Designing a nanobody against a heavy-metal-associated domain

The target is a heavy-metal-associated domain-containing protein from Mucilaginibacter, and the sequence used here may be just one domain of it. The site combines a helical stretch, an exposed strand and the loops beside them. The binder is a nanobody (VHH) of 120 residues.

Target sequence: MAASKTILFKTSMKCAGCVASVTPGLDALKEVRSWKADVSGAEKTLTVDAEETAIPIVVAVLEKVGFKAERIS

Starting binder sequence: EVQLAESGGGLVEPGGSLRLSCAASGRTSSIDYMGWGRQAPGKQRELVATIDSDGEAYYVDSVKGRFTISRDNAKNTVYLQMNSLKPEDTAVYYCNALSILSPDTIESSWGQGTQVTVSS

A model of the two together, with the target as the first chain:
């Protein structure tokens, strides 16, 4: 069953340039139906609508370009 | 917040043509780029073409000269005209919308996909 869930990550991304650097990797993942990055607040978040199997892959995408991601939901 | 609905996929012989359509709904006023990606069996989804709100288009090398992306801003609809189709174009084609909601908030949304099969 390819059930999709809304998953929230706390990240170390700080600016629009950080988000641009992870965009190709996130968009390559068919398990991710949508994602939203918000770096406007004190806590930098990435919200994904994705299959549970995508969670470690999303973390790996961010780590490849130098950012941390920690699931908080 | 943005929903995308693709149509126009099908079975076509090599050398043939198909036209894909994608209608966006929901929070469409903030969409900055629309485009198409595709995923062949066993591969990651790859970008095919994108178009910004001014009509500036980008294509990956493998489809340049064969595919044309266009956009109807009034209908929030993007089209992909695919000509001279080859078996390697066989894939599920996904519509994409990229929204810059604010300088610090970016959203990417994908449709459910439409199958394109090029085979004799």
């Amino acid at each position: 069953m390819a059930a999709s869930k809304t998953i929230l990550f706390k990240t170390s991304m700080k600016c629009a340039g950080c988000v641009a650097s992870v965009t190709p990797g996130l968009d390559a993942l068919k398990e991710v139906r949508s994602w939203k990055a918000d770096v406007s607040g004190a806590e930098k978040t990435l919200t994904v609508d994705a299959e549970e199997t995508a969670i470690p892959i999303v973390v790996a995408v961010l780590e490849k370009v130098g950012f941390k991601a920690e699931r908080i939901s | 917040e943005v929903q995308l609905a693709e149509s126009g996929g099908g079975l076509v012989e090599p050398g043939g043509s198909l036209r894909l359509s994608c209608a966006a709904s929901g929070r469409t006023s903030s969409i900055d780029y629309m485009g198409w990606g595709r995923q062949a069996p066993g591969k990651q989804r790859e970008l095919v073409a994108t178009i910004d709100s001014d009509g500036e288009a980008y294509y990956v090398d493998s489809v340049k000269g064969r595919f044309t992306i266009s956009r109807d801003n009034a209908k929030n609809t993007v089209y992909l005209q695919m000509n001279s189709l080859k078996p390697e174009d066989t894939a599920v084609y996904y519509c994409n919308a990229l929204s810059i909601l604010s300088p610090d908030t970016i959203e990417s949304s994908w449709g459910q996909g439409t199958q394109v099969t090029v085979s004799s």

Residues are numbered sequentially along each chain, not by an antibody numbering scheme. All structures and binding effects here are inferred by computation, and none is measured.

In the starting model, the binder's CDR3 lies along the target's strand, which runs from Arg33 to Asp38. Binder residues Asp104, Ile106, Ser108 and Trp110 form backbone-to-backbone hydrogen bonds with the target's Val39, Ala37, Trp35 and Arg33, respectively, much as neighboring strands do in a beta sheet. Nearby, the binder's framework residues Gln39, Gln44 and Arg45 meet the target from Asp27 to Lys30, where its helix gives way to a loop. Each step makes one edit to the binder and compares the result with the incumbent, the best design so far.

1. Would Ser29 to Asp make the binder better? Probably, yes: predicted binding improves. This residue sits in CDR1, and neither serine nor aspartate keeps a steady contact with the target. The added negative charge might act at a distance or influence the shape of the loop, but the contacts do not explain the gain. The design with Asp29 becomes the incumbent.

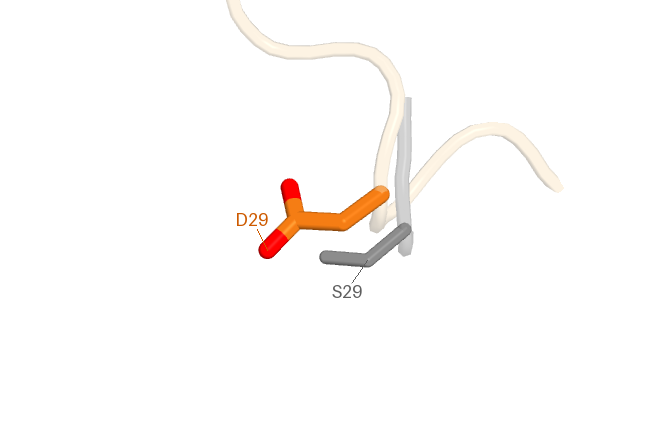
Ser29 to Asp, with the old side chain in gray and the new in orange; target residues are blue in the close-ups, but none is near enough to be drawn here. Dashes in these pictures mark polar contacts in a single prediction; the description keeps to bonds found in a majority of the models.

2. Ser108 to Lys would impair predicted recognition of the target. True? Not true; recognition is predicted to improve greatly. In CDR3, Ser108 donates a hydrogen bond to the target's Asp27, rests against Trp35 and pairs with that tryptophan's backbone. Lysine keeps both interactions with Trp35 and forms a salt bridge with Asp27. Its long carbon chain can lie along an aromatic ring while its positive tip reaches a carboxylate, which probably accounts for the gain. Two hydrogen bonds disappear elsewhere, from the binder's Thr105 to the target's Asp38 and from the binder's Trp110 to Asp27, but the exchange is favorable overall. Lys108 joins Asp29 in the incumbent.

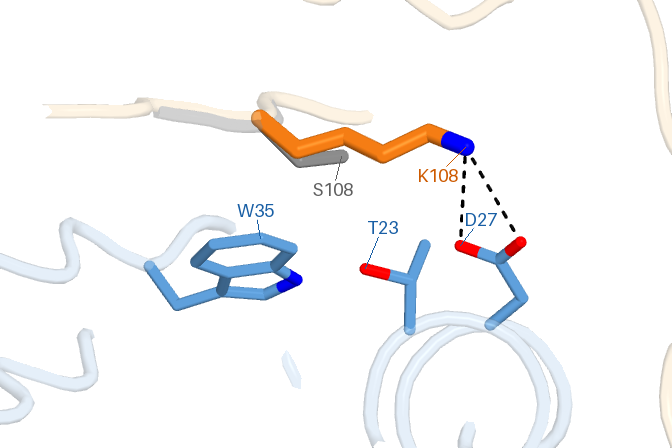
Ser108 to Lys, shown with the target's Thr23, Asp27 and Trp35.

3. Does Pro103 to Ser hurt predicted binding? Yes, the modelled binding weakens. Proline and serine at this CDR3 position both only graze the target's Ala16, so the contacts offer little explanation. Proline restricts the backbone, and it may help hold the loop in shape just before the stretch that pairs with the target. Pro103 stays.

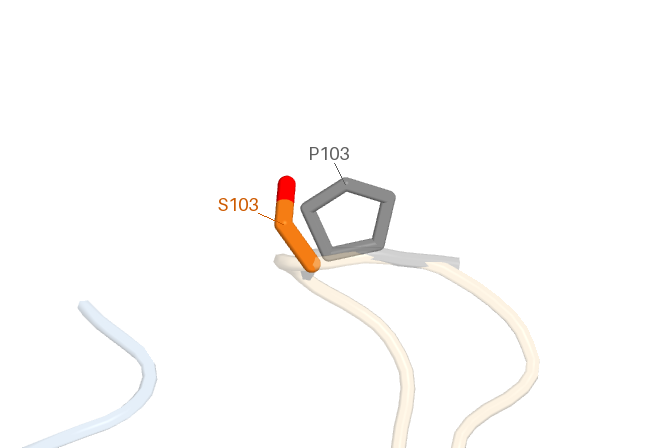
Ser replacing Pro103, with no target residue close enough to appear.

4. What would you expect Thr105 to Lys to do to the strength of binding, if anything? Probably nothing; the prediction is about the same. Thr105, in CDR3, lies against the target's Lys36 and Asp38. Lysine keeps the contact with Asp38, without forming a salt bridge, and loses the one with Lys36. A positive charge here has one acidic and one basic neighbor, so attraction and repulsion may roughly cancel. The incumbent keeps threonine.

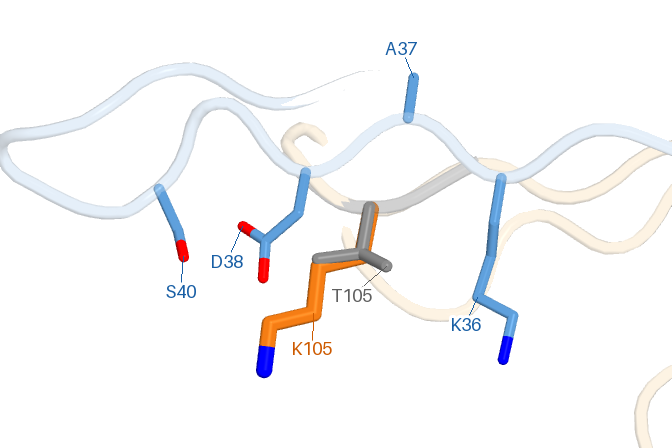
Thr105 to Lys, beside the target's Lys36, Ala37, Asp38 and Ser40.

5. Would Ile106 to Thr make the binder better? Probably not; predicted binding looks unchanged. This CDR3 isoleucine nestles against the target's Val19 and Trp35 and makes a backbone hydrogen bond with Ala37. The smaller, more polar threonine loses Val19 but retains the other two. That suggests the backbone pairing and the contact with Trp35 matter more than reaching Val19. The edit is not carried forward.

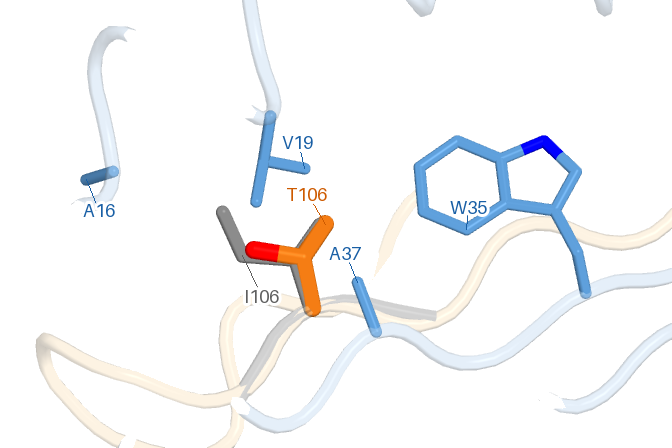
Ile106 to Thr, with the target's Ala16, Val19, Trp35 and Ala37.

6. Glu107 to Phe would impair predicted recognition of the target. Is that so? It is, and the computed loss is large. Glu107, in CDR3, lies against the target's Lys36. Phenylalanine touches Ser34 and Trp35 as well as Lys36, and the binder's Thr105 regains its hydrogen bond to Asp38. The wider contact evidently does not make up for what is lost. A likely reason is that glutamate places a negative charge near the lysine, which is favorable even without a defined salt bridge. Glu107 is retained.

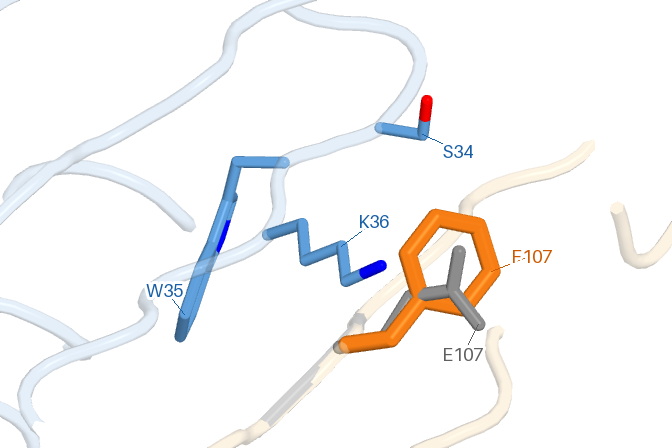
Glu107 to Phe, alongside the target's Ser34, Trp35 and Lys36.

7. Is Pro103 to Gln predicted to hurt binding? Yes, it is. Glutamine, like proline, makes only glancing contact with the target's Ala16. A short polar replacement and a longer one have now both done worse with no real change in contact, which supports the idea that proline contributes through the shape of the loop. The incumbent is unchanged.

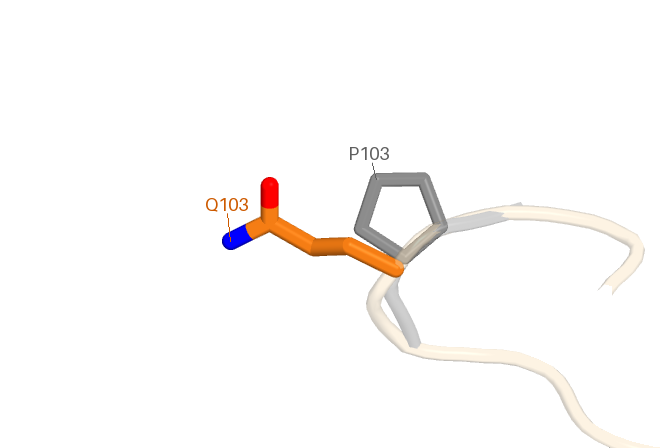
Pro103 to Gln, with no target residue near enough to be shown.

8. What effect, if any, would you expect from Thr105 to Ala? Probably weaker binding, according to the prediction. Alanine still touches the target's Asp38 but no longer reaches Lys36. Elsewhere the binder's Leu101 settles against Lys36, Lys108 lies closer against Asp27, and Trp110 recovers its hydrogen bond to Asp27, yet these gains do not compensate. Since lysine at 105 also gives up Lys36 and is tolerated, that lost contact cannot be the whole reason. Alanine may simply offer too little surface to cover this part of the strand. Threonine stays.

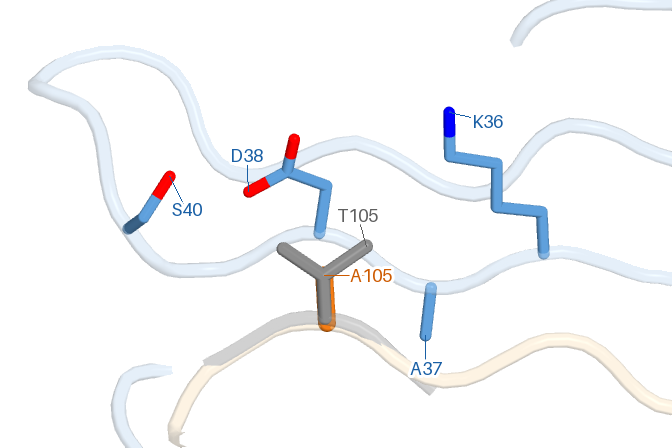
Thr105 to Ala, shown with the target's Lys36, Ala37, Asp38 and Ser40.

9. Would Glu107 to Asp make the binder better? Probably not; predicted binding looks far worse. Aspartate keeps the negative charge but is one methylene shorter, and it only brushes the target's Trp35 and Lys36, where glutamate rests firmly against Lys36. Taken with the phenylalanine result, this suggests that the position needs both the charge and the length to bring it alongside the lysine. Aspartate is also less suited to a strand conformation, which may add to the loss. The incumbent keeps Glu107.

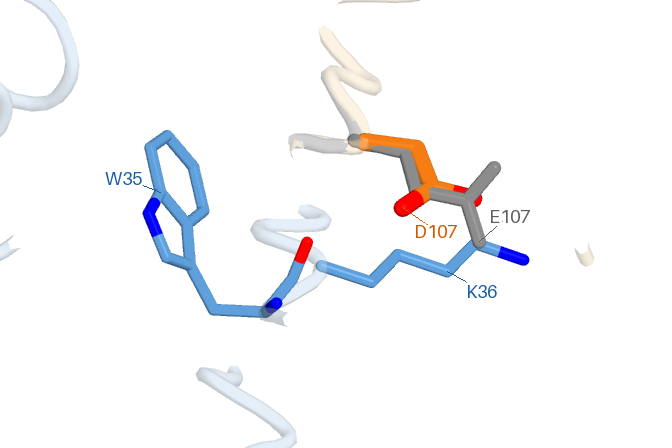
Glu107 to Asp, next to the target's Trp35 and Lys36.

10. Lys108 to Arg would impair predicted recognition of the target. True or false? False; computed recognition stays steady. Arginine preserves the salt bridge with the target's Asp27 and both the packing and the backbone bond with Trp35. It also lies against Asp27, and the hydrogen bonds from the binder's Thr105 to Asp38 and Trp110 to Asp27 return. These extras bring no clear benefit, so the important feature seems to be the long, positively charged side chain that both residues offer. Lysine remains in the incumbent.

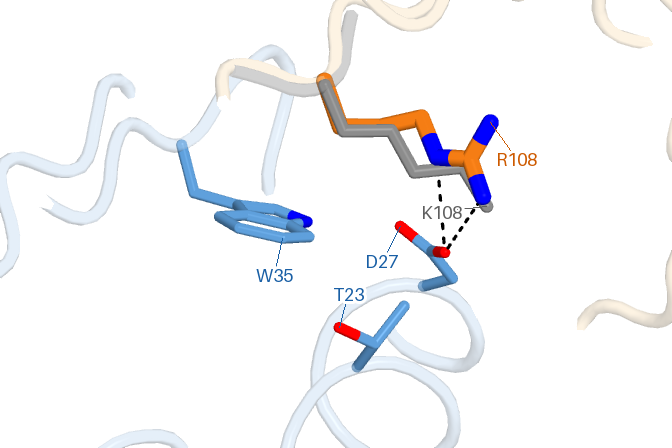
Lys108 to Arg, with the target's Thr23, Asp27 and Trp35.

11. Does Thr105 to Ser hurt the binder's predicted binding? Yes, it does. Serine retains threonine's hydroxyl but lacks its methyl group, and solid contact with the target's Lys36 and Asp38 dwindles to a light touch on Lys36, Ala37 and Asp38. As with alanine, the binder's Leu101 gains contact with Lys36 and its Lys108 with Asp27, without making good the loss. Side-chain bulk appears to count for more here than the hydroxyl. The edit is dropped.

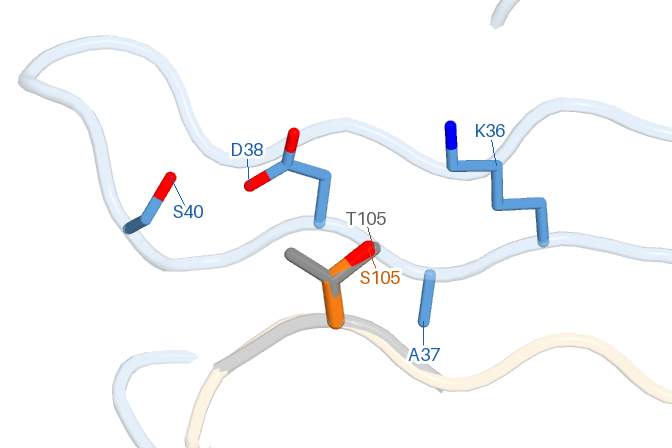
Thr105 to Ser, beside the target's Lys36, Ala37, Asp38 and Ser40.

12. What would you expect Lys108 to Asn to do to the strength of binding? Probably weaken it, and the predicted drop is large. Lysine ties the binder to the target's Asp27 and Trp35, whereas with asparagine the model cannot place the binder reliably, so there are no new contacts to interpret. A short, neutral amide cannot make the salt bridge. That is probably only part of the reason, because the earlier designs with neutral serine here do have a defined pose. Lys108 stays.

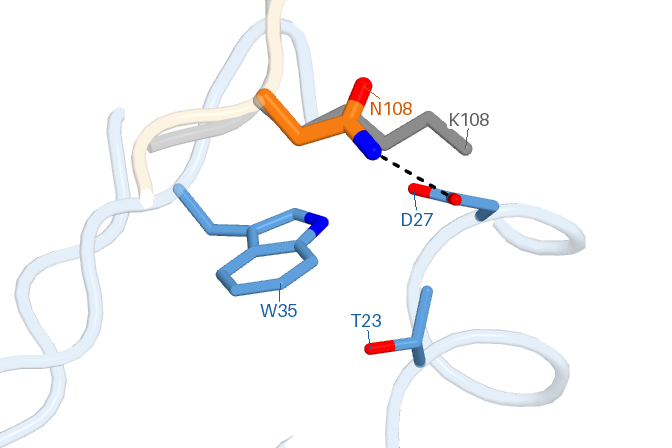
Lys108 to Asn, drawn with the target's Thr23, Asp27 and Trp35.

13. Would Leu101 to Lys make the binder better? Probably not; the prediction is worse. This CDR3 leucine only skims the target's Lys36, and lysine makes no lasting contact with the target. So small a change in contact does not settle the cause, though a new positive charge near Lys36 could be repelled, or leucine could help support the loop. Leu101 is kept.

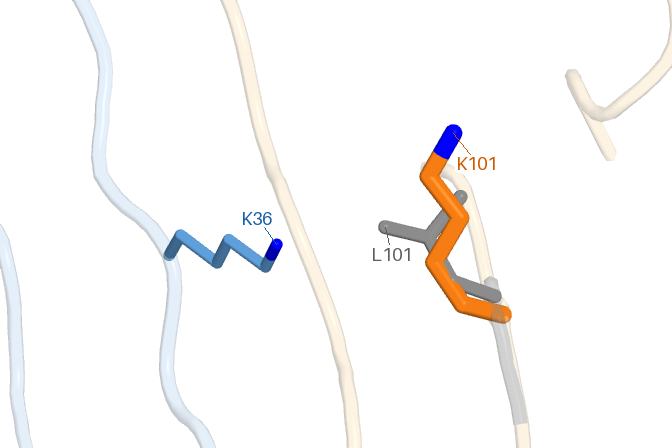
Leu101 to Lys, shown with the target's Lys36.

14. Thr105 to Val would impair predicted recognition of the target. True? Not true; the modelled recognition improves. Valine has nearly the shape of threonine, with a methyl in place of the hydroxyl, and it lies against the same target residues, Lys36 and Asp38. The contacts alone therefore do not explain the gain. In the incumbent, Thr105 has no hydrogen bond to Asp38, so the edit may spare the cost of partly burying a hydroxyl, while offering a nonpolar surface to the carbon portions of both neighbors. This fits the poorer showing of the smaller alanine and serine, and the tolerance of lysine with its long carbon chain. Val105 joins Asp29 and Lys108 in the incumbent.

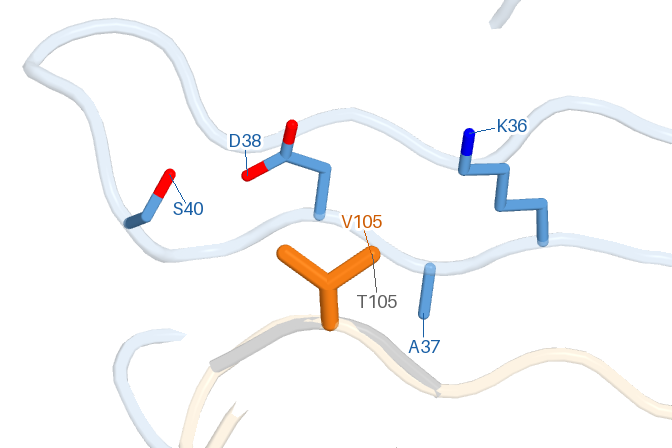
Thr105 to Val, with the target's Lys36, Ala37, Asp38 and Ser40.

15. Is Ile106 to Phe expected to hurt binding? No, predicted binding is essentially unchanged. In the current incumbent, isoleucine touches the target's Ala16 as well as Val19 and Trp35. Phenylalanine meets the same residues and keeps the backbone bond with Ala37. With a smaller and a larger replacement both tolerated, this hydrophobic patch seems accommodating, and extra bulk earns nothing. Ile106 stays.

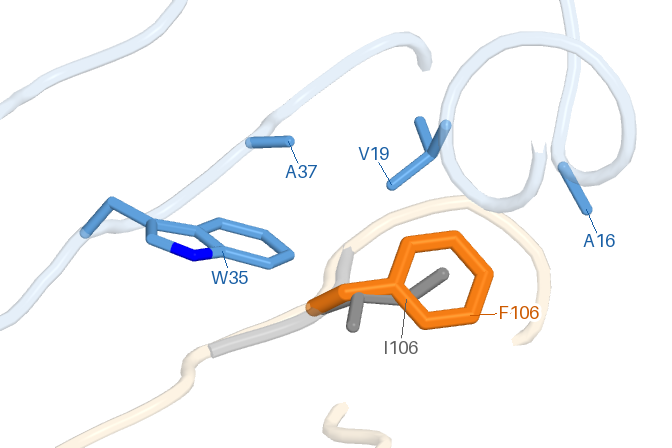
Ile106 to Phe, among the target's Ala16, Val19, Trp35 and Ala37.

16. What, if anything, would you expect Lys108 to Leu to do to binding? Probably weaken it, by a wide margin in the prediction. As with asparagine, no dependable binding arrangement emerges. Leucine could in principle rest against the target's Trp35, but it cannot replace lysine's salt bridge with Asp27, and hydrophobic surface alone does not appear to be enough. The incumbent keeps Lys108.

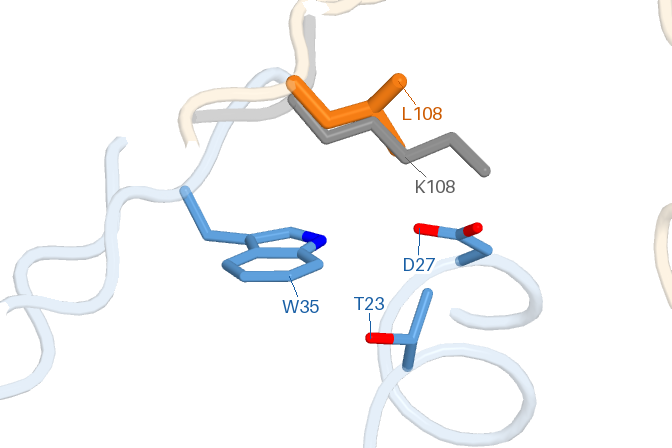
Lys108 to Leu, shown with the target's Thr23, Asp27 and Trp35.

The best design overall is the one from step 14, which carries Ser29 to Asp, Thr105 to Val and Ser108 to Lys. Its predicted binding is far better than that of the starting nanobody, and its interface is modelled with confidence.

Final binder sequence: EVQLAESGGGLVEPGGSLRLSCAASGRTDSIDYMGWGRQAPGKQRELVATIDSDGEAYYVDSVKGRFTISRDNAKNTVYLQMNSLKPEDTAVYYCNALSILSPDVIEKSWGQGTQVTVSS

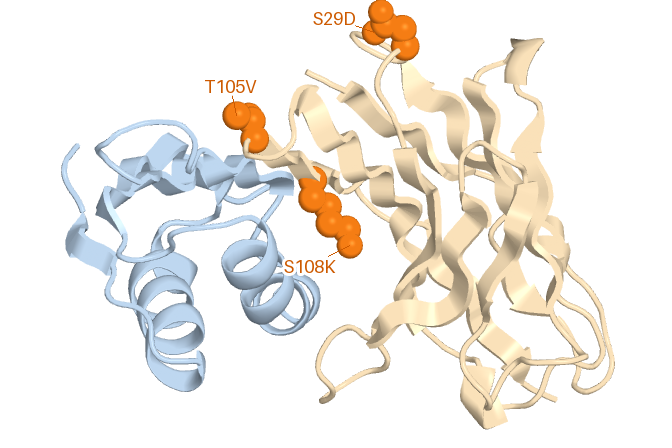
The whole final complex, with the target in pale blue, the binder in pale orange and the side chains that differ from the start as orange spheres.

For this target, the predictions favor a binder that pairs its backbone with the exposed strand through positions 104, 106, 108 and 110. The framework completes the modelled interface: the binder's Gln39, Gln44, Arg45 and Leu47 meet the target from Asp27 to Lys30, and its Trp110 and Gln112 engage Arg33. None of these framework residues is varied, so their preferences are unknown.

The strongest predicted preferences are at binder positions 108 and 107. Position 108 favors a long, positive side chain, lysine or arginine, that lies along the target's Trp35 and forms a salt bridge with Asp27; serine is much poorer, and asparagine and leucine are to be avoided. Position 107 favors glutamate beside the target's Lys36, and neither the shorter aspartate nor the aromatic phenylalanine substitutes for it. Position 105 does best with nonpolar, branched valine against the target's Lys36 and Asp38, and suffers when trimmed to alanine or serine. Position 106 is more forgiving, accepting isoleucine, threonine or phenylalanine beside the target's Trp35. At the edge of the interface and beyond, the predictions favor keeping the binder's Pro103, leaving Leu101 rather than adding a positive charge there, and using aspartate at 29, although direct contacts explain little of these preferences.